User: How can a nanobody grip a mostly helical surface where greasy side chains lie among acidic and polar ones? It has to cover the former without leaving the latter short of partners. The target is a DUF2019 domain-containing protein from Colwelliaceae.

Target: MDDFIELADLHTATDYADKNSVKNANVVADKMSEIVNSLNSSTEVEKYLSLLTHPNAGSWVAFLLADLSTISKKQKDLCIKKVKSIADGDDVNSFGAQMWLSERGF

Starting nanobody: QVKLEESGGGLVQAGGSLRLSCAASGRTSTIRGMGWFRQTPGKERELVAAISMHGDNTHYADSVKGRFTISRDNAKSTVYLQMNSLKPEDTAVYYCAAWKSGIEPDYWGPGTQVTVSS

Expert: All structures and binding outcomes here are computed predictions, not observations. Numbering runs sequentially along each chain, without an antibody scheme. Each mutant is made from, and compared with, the working design, the best so far.

User: Does R32H, I103L, E104R represent an improvement in binding?

Expert: No, a predicted regression. The binder's Glu104, in CDR3, hydrogen-bonds to target Ser59 and Trp60, and arginine loses both bonds here. Leu103 loses target Gly96, while His32 in CDR1 trades target Glu103 for a hydrogen bond to target Arg104. No single change can be blamed.

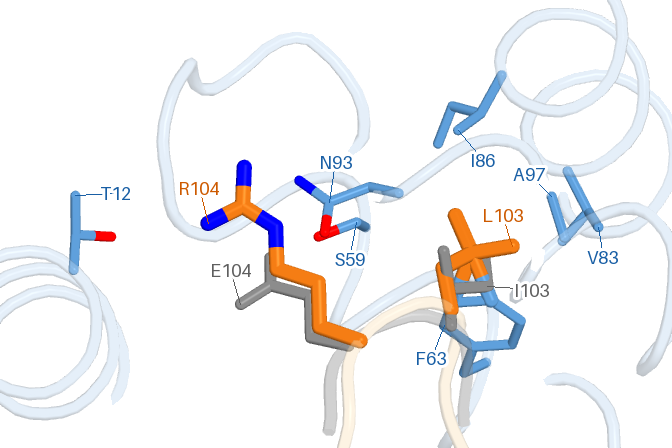
I103L and E104R near target Ser59, Phe63 and Asn93, with old side chains gray, new ones orange and target residues blue. Throughout, dashed lines are the polar contacts of just the one model drawn; the text follows the consensus of the predictions, so the two can differ.

User: How would you describe the impact of N57D, T58S, I103Y?

Expert: Negligible, the predictions suggest, so the working design stays. Asp57 in CDR2 adds a hydrogen bond to target Ser102, Ser58 remains peripheral, and Tyr103 still meets target Phe63. Lost framework hydrogen bonds to target Tyr16 may offset any gain.

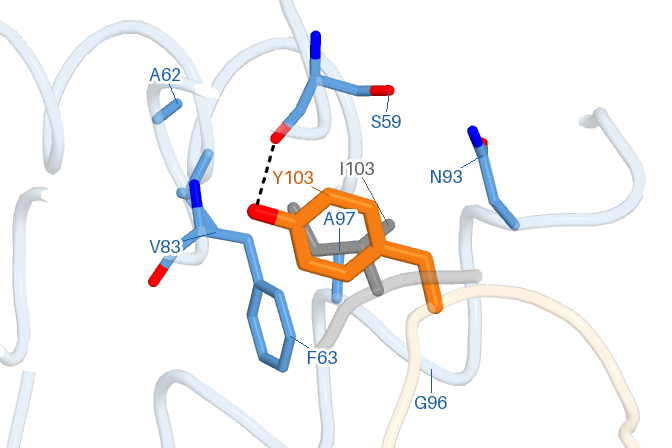
I103Y near target Ser59, Phe63, Asn93 and Ala97.

User: Choose one label for R32W, A50V, I103D: beneficial, detrimental, or neutral.

Expert: Detrimental, as modelled. Trp32 and Val50 both reach target Met99, but Asp103 puts a charge against target Phe63 and Ile86. Stripping water from that carboxylate may cost more than its new hydrogen bond to target Asn93 repays.

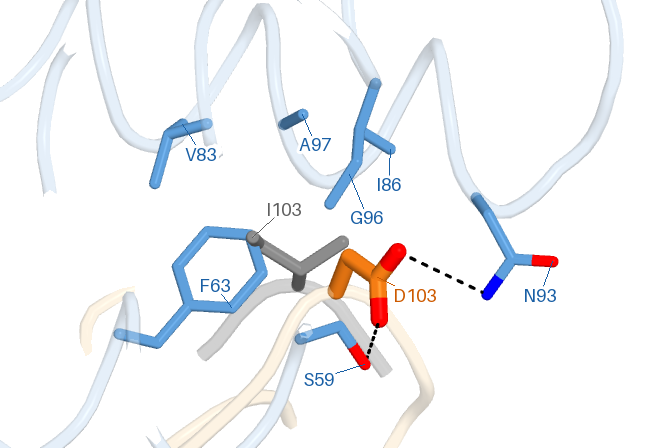
I103D near target Phe63, Ile86 and Asn93.

User: Would T58I with G102S tighten or loosen the grip?

Expert: Tighten it, by prediction, and both join the working design. The binder's Gly102 only grazes the surface, whereas serine rests against target Trp60 and Phe63. Ile58 stays marginal, so serine looks the likelier contributor, though neither is tested alone.

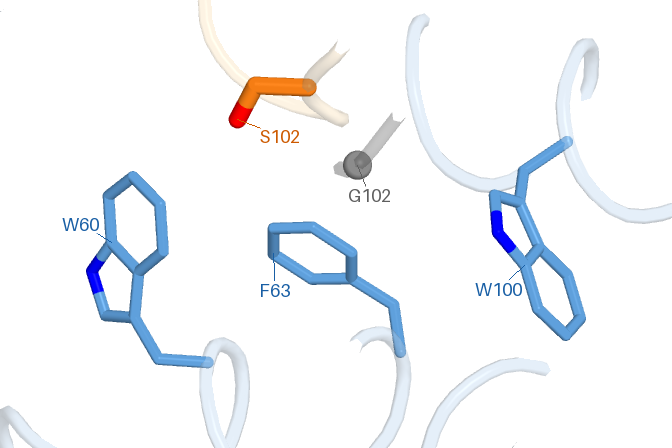
G102S near target Trp60, Phe63 and Trp100.

User: Evaluate the effect of S52L with I103Q on affinity.

Expert: Predicted affinity decreases sharply, and no reliable binding arrangement emerges. In the working design, Ile103 nestles among target Phe63, Ile86 and Trp100, and Ser52 touches target Met99. Glutamine may be too polar for its place, or leucine too large.

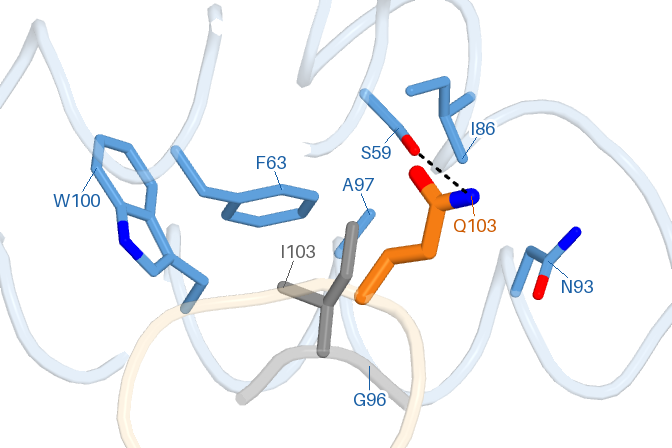
I103Q near target Phe63, Ile86 and Trp100.

User: Does G33D with A50L improve binding, or is it a liability?

Expert: It's a severe predicted liability, leaving the binder's placement uncertain. The binder's tiny Gly33 and Ala50 lie by target Met99 and Phe95 respectively, so added charge or bulk plausibly obstructs a close approach.

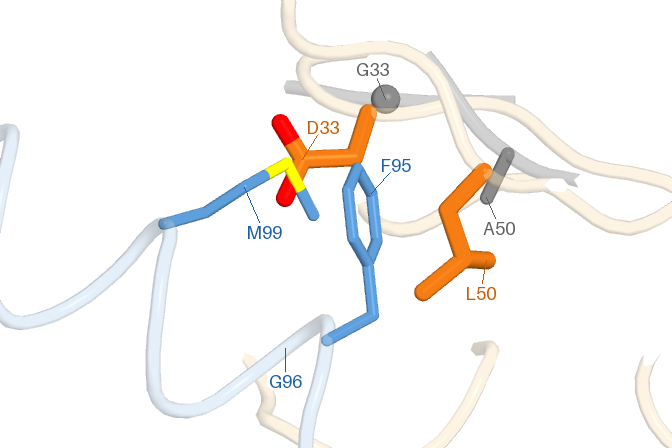
A50L and G33D, overlaid on the earlier pose, near target Phe95, Gly96 and Met99.

User: Is R32E, I51L, S101R an improvement?

Expert: No; predicted binding is about the same, and none is kept. Glu32 swaps a salt bridge with target Glu103 for one with target Arg104, and Arg101 pairs with target Asp67. Each also approaches a like charge, perhaps cancelling the benefit. Leu51 remains marginal.

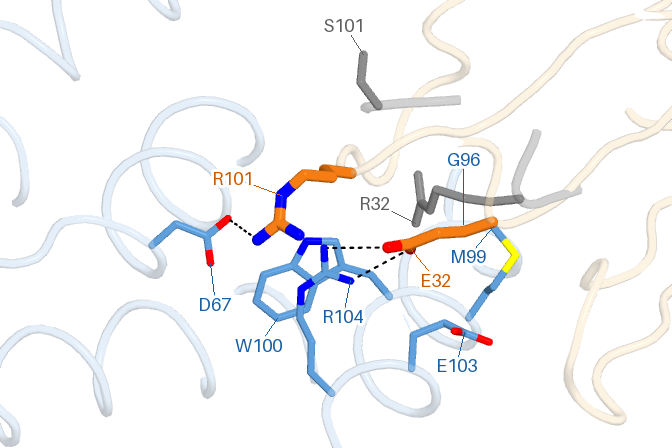
R32E and S101R near target Asp67, Glu103 and Arg104.

User: What is the impact of S52M, N57M, W99Y?

Expert: Negative, most likely, going by the predictions. The methionines add contacts with target Glu103 and Gln98, but replacing the binder's Trp99 with tyrosine loses its contact with target Phe95. The broader ring may matter more than the added packing.

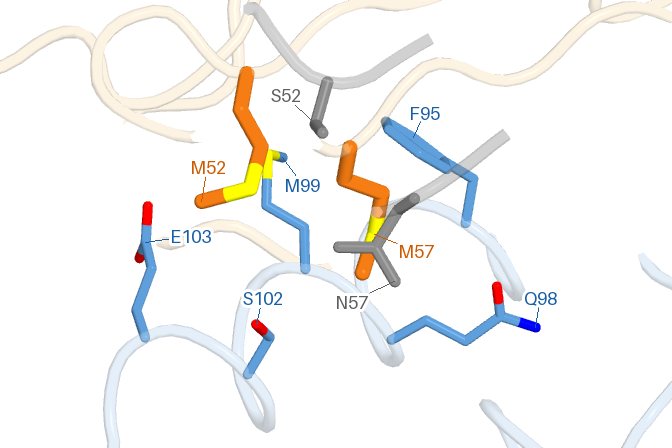
N57M and S52M near target Phe95, Gln98, Met99 and Glu103.

User: Is R32K, A50L, I58V beneficial, detrimental, or neutral?

Expert: Strongly detrimental in the model, with no trustworthy complex to inspect. Lysine keeps the charge that pairs with target Glu103, and Ile58 hardly participates. That A50L again accompanies a collapse suggests crowding at target Phe95.

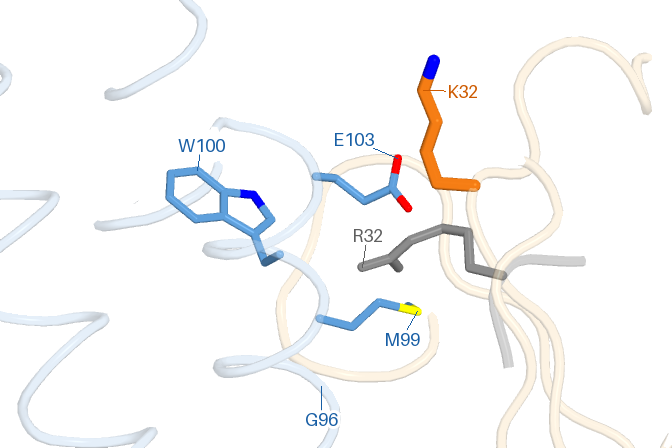
R32K near target Met99, Trp100 and Glu103.

User: Would R32I, G33L, S102A tighten or loosen the grip?

Expert: Loosen it greatly, by prediction, and the new contacts are unclear. Isoleucine cannot keep Arg32's salt bridge to target Glu103, leucine may crowd target Met99, and alanine removes a hydroxyl beside target Trp60.

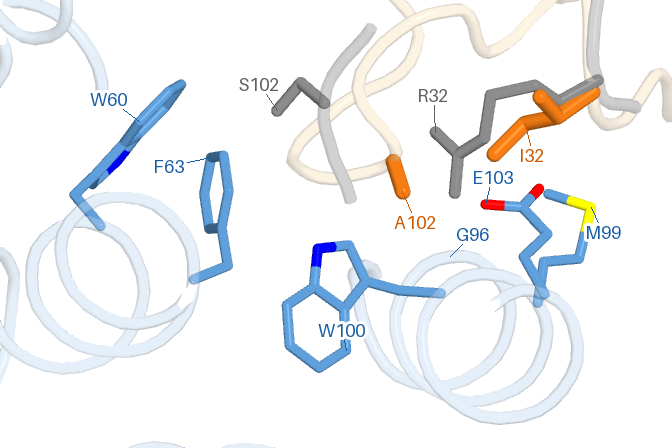
R32I and S102A, overlaid on the earlier pose, near target Trp60, Phe63 and Glu103.

User: Evaluate N57K with D106E.

Expert: Computed affinity decreases. Lys57 keeps target Phe95 but loses Met99, and Glu106 loses the backbone hydrogen bond that aspartate makes to target Asn26. A charged lysine may suit that greasy patch poorly.

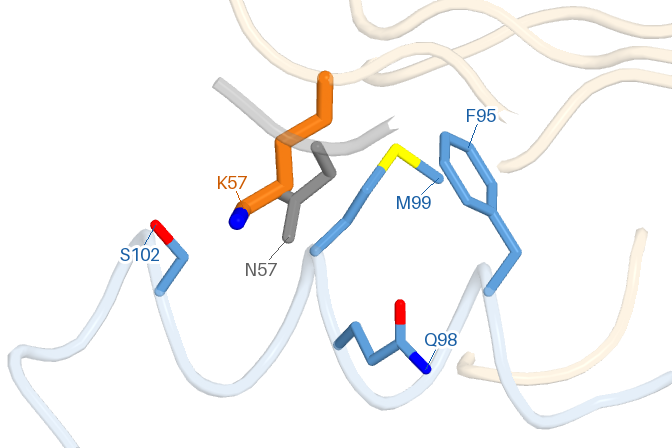
N57K near target Phe95, Gln98 and Met99.

User: Does N57V, W99K, E104S help, or is it a liability?

Expert: It's a major predicted liability, yielding no dependable pose. Lysine replaces the binder's aromatic cover over target Phe95 and Met99 with a charge, a plausible cause. The glutamate that hydrogen-bonds to target His11 also goes, and valine's part cannot be separated.

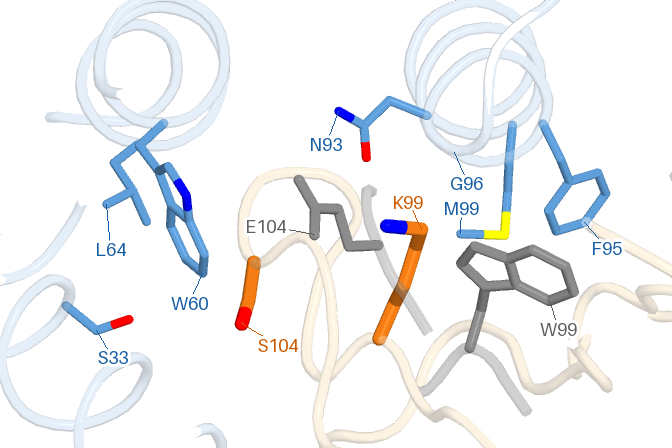
W99K and E104S near target Trp60, Asn93, Phe95 and Met99.

User: Does G55L, E104R, D106E represent an improvement?

Expert: Yes, a predicted improvement, and all are carried forward. Leu55 in CDR2 reaches target Ser102 and Glu103, where glycine has no lasting contact. The binder's Arg104 keeps a hydrogen bond to target His11 and adds others to Ser59 and Asn93, while Glu106 retains the backbone bond to target Asn26. Both E104R and D106E appear in earlier losing mutants, so context seems to matter.

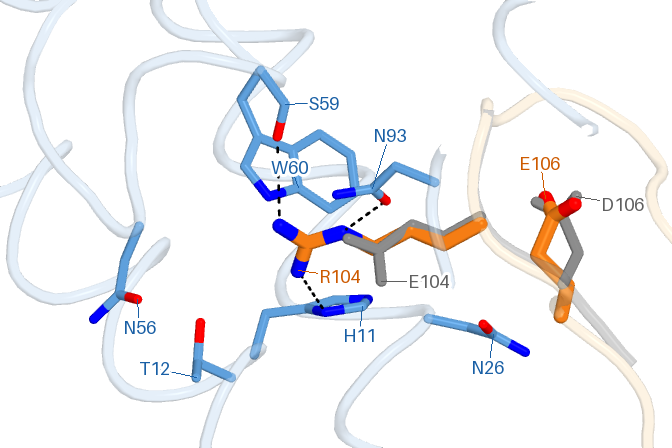
E104R and D106E near target His11, Asn26, Ser59 and Asn93.

User: How would you describe the impact of T30E, N57V, P105L?

Expert: Positive, the model suggests, and this becomes the working design. Val57 gives up a hydrogen bond to target Ser102 but lies against Phe95, Gln98 and Met99, a reasonable setting for a nonpolar side chain. The binder's Glu30 and Leu105 make little or no contact. The whole pose also shifts, which blurs the credit: Leu55 now meets target Met99, and the binder's Arg104 pairs with target Asp30.

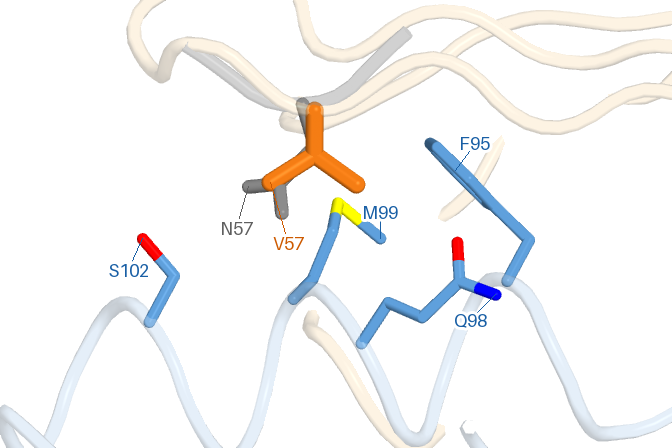
N57V near target Phe95, Gln98, Met99 and Ser102.

User: Which label fits I51L, S101N, I103M: beneficial, detrimental, or neutral?

Expert: Detrimental, as computed. Met103 keeps target Phe63 and adds Leu64, while the binder's Leu51 and Asn101 stay peripheral. Val57 loses target Met99, but the contacts don't clearly explain the decline.

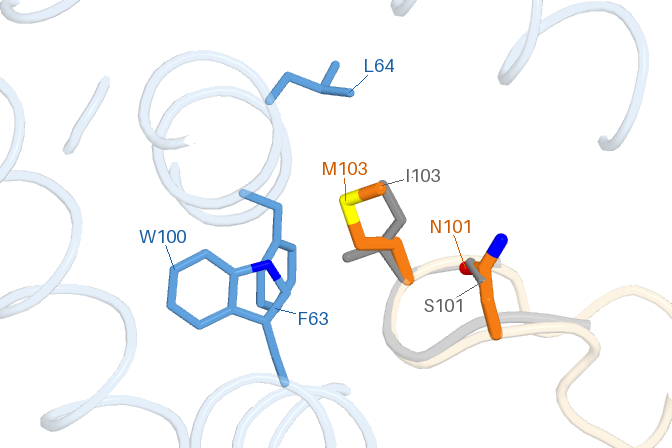
I103M and S101N near target Phe63, Leu64 and Trp100.

User: Would R32Y, L55M, S102F tighten or loosen the grip?

Expert: Loosen it greatly, in the prediction. All three touch more of the target, but phenylalanine sacrifices the hydrogen bond from binder Ser102 to target Glu103. Framework contacts with target Tyr16, Asp90 and Val92 are also lost, suggesting that the added bulk unseats the binder.

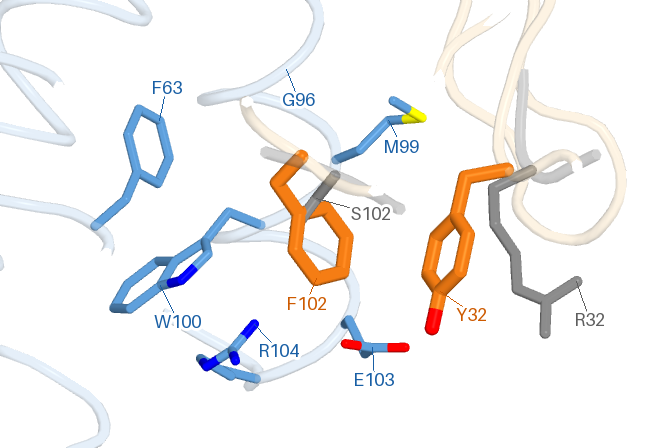
S102F and R32Y near target Phe63, Met99, Trp100 and Glu103.

User: Evaluate the effect of S29F with K100R.

Expert: No discernible effect on predicted affinity, so neither is kept. These CDR1 and CDR3 positions make no sustained contact before or after, which probably explains it.

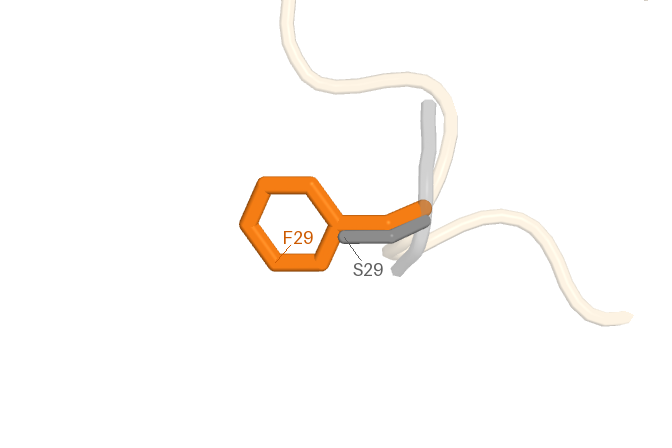
S29F, with no target residue close enough to draw.

User: Does S52A, H59I, R104N improve binding, or is it a liability?

Expert: It's a large predicted liability. The binder's Arg104 forms a salt bridge with target Asp30 and a hydrogen bond to the backbone of Asn26; the shorter, neutral asparagine holds neither. Ile59 loses histidine's hydrogen bond to target Gln98, while Ala52 still touches target Met99. The lost polar links are the likeliest cause.

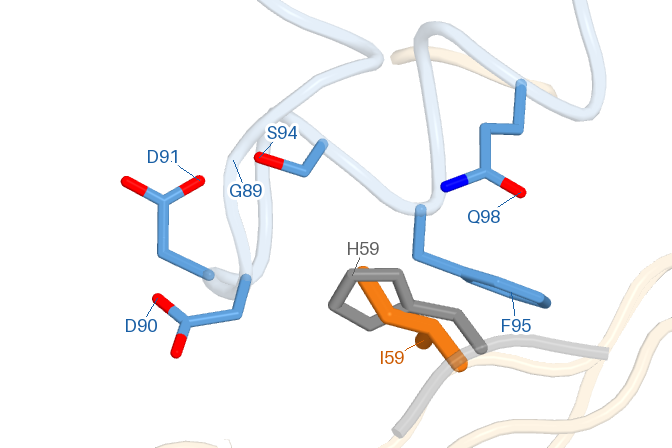
H59I near target Asp90, Ser94, Phe95 and Gln98.

User: Is I51F, S102R, L105Y an improvement?

Expert: No, a steep predicted regression, without a credible bound structure. The binder's Ser102 fits against target Met99 and Trp100, where arginine may lack room. The new rings at the barely engaged positions 51 and 105 could also distort their loops.

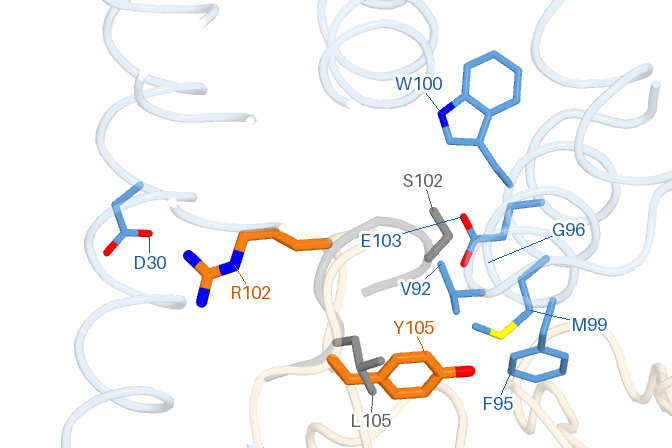
S102R and L105Y, overlaid on the earlier pose, near target Asp30, Met99, Trp100 and Glu103.

User: Which design is best overall?

Expert: The one carrying T30E, G55L, N57V, T58I, G102S, E104R, P105L and D106E. It is predicted to bind far better than the start, with a confidently modelled interface.

Final nanobody: QVKLEESGGGLVQAGGSLRLSCAASGRTSEIRGMGWFRQTPGKERELVAAISMHLDVIHYADSVKGRFTISRDNAKSTVYLQMNSLKPEDTAVYYCAAWKSSIRLEYWGPGTQVTVSS

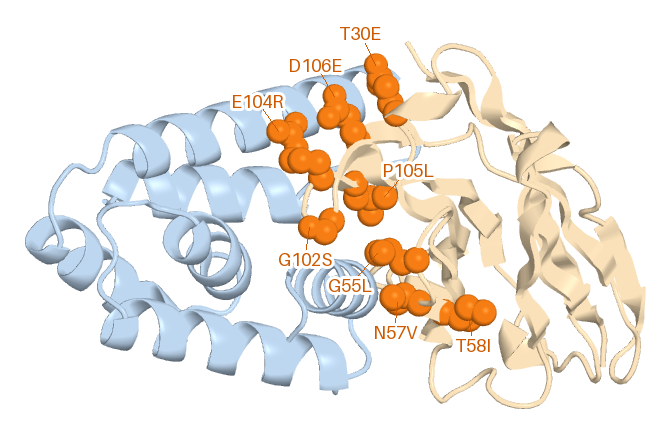
The final complex, with the target pale blue, the binder pale orange and side chains that differ from the start as orange spheres.

User: What does this target want from a binder?

Expert: The predictions favor close, mostly nonpolar cover over target Phe95 and Met99, supplied by the binder's aromatic Trp99, aliphatic Leu55 and Val57, and small Ala50 and Ser52. Hydrophobic Ile103 meets target Phe63. The framework contributes too, with Phe37 and Leu47 on target Val92, and Arg45 and Trp108 on target Tyr16.

Around that core, they favor matched polar partners on the binder: a long, positive Arg104 for target Asp30, His59 for target Gln98, a small Ser102 for target Glu103, and the backbone at 106 for target Asn26.

They disfavor bulk at binder positions 33, 50 and 102, aspartate or glutamine at 103, replacing Trp99, and shortening 104 to a neutral residue. Because these changes come in groups, each warning is an inference. Extra contact alone does not reliably improve predicted binding, especially when it displaces existing hydrogen bonds.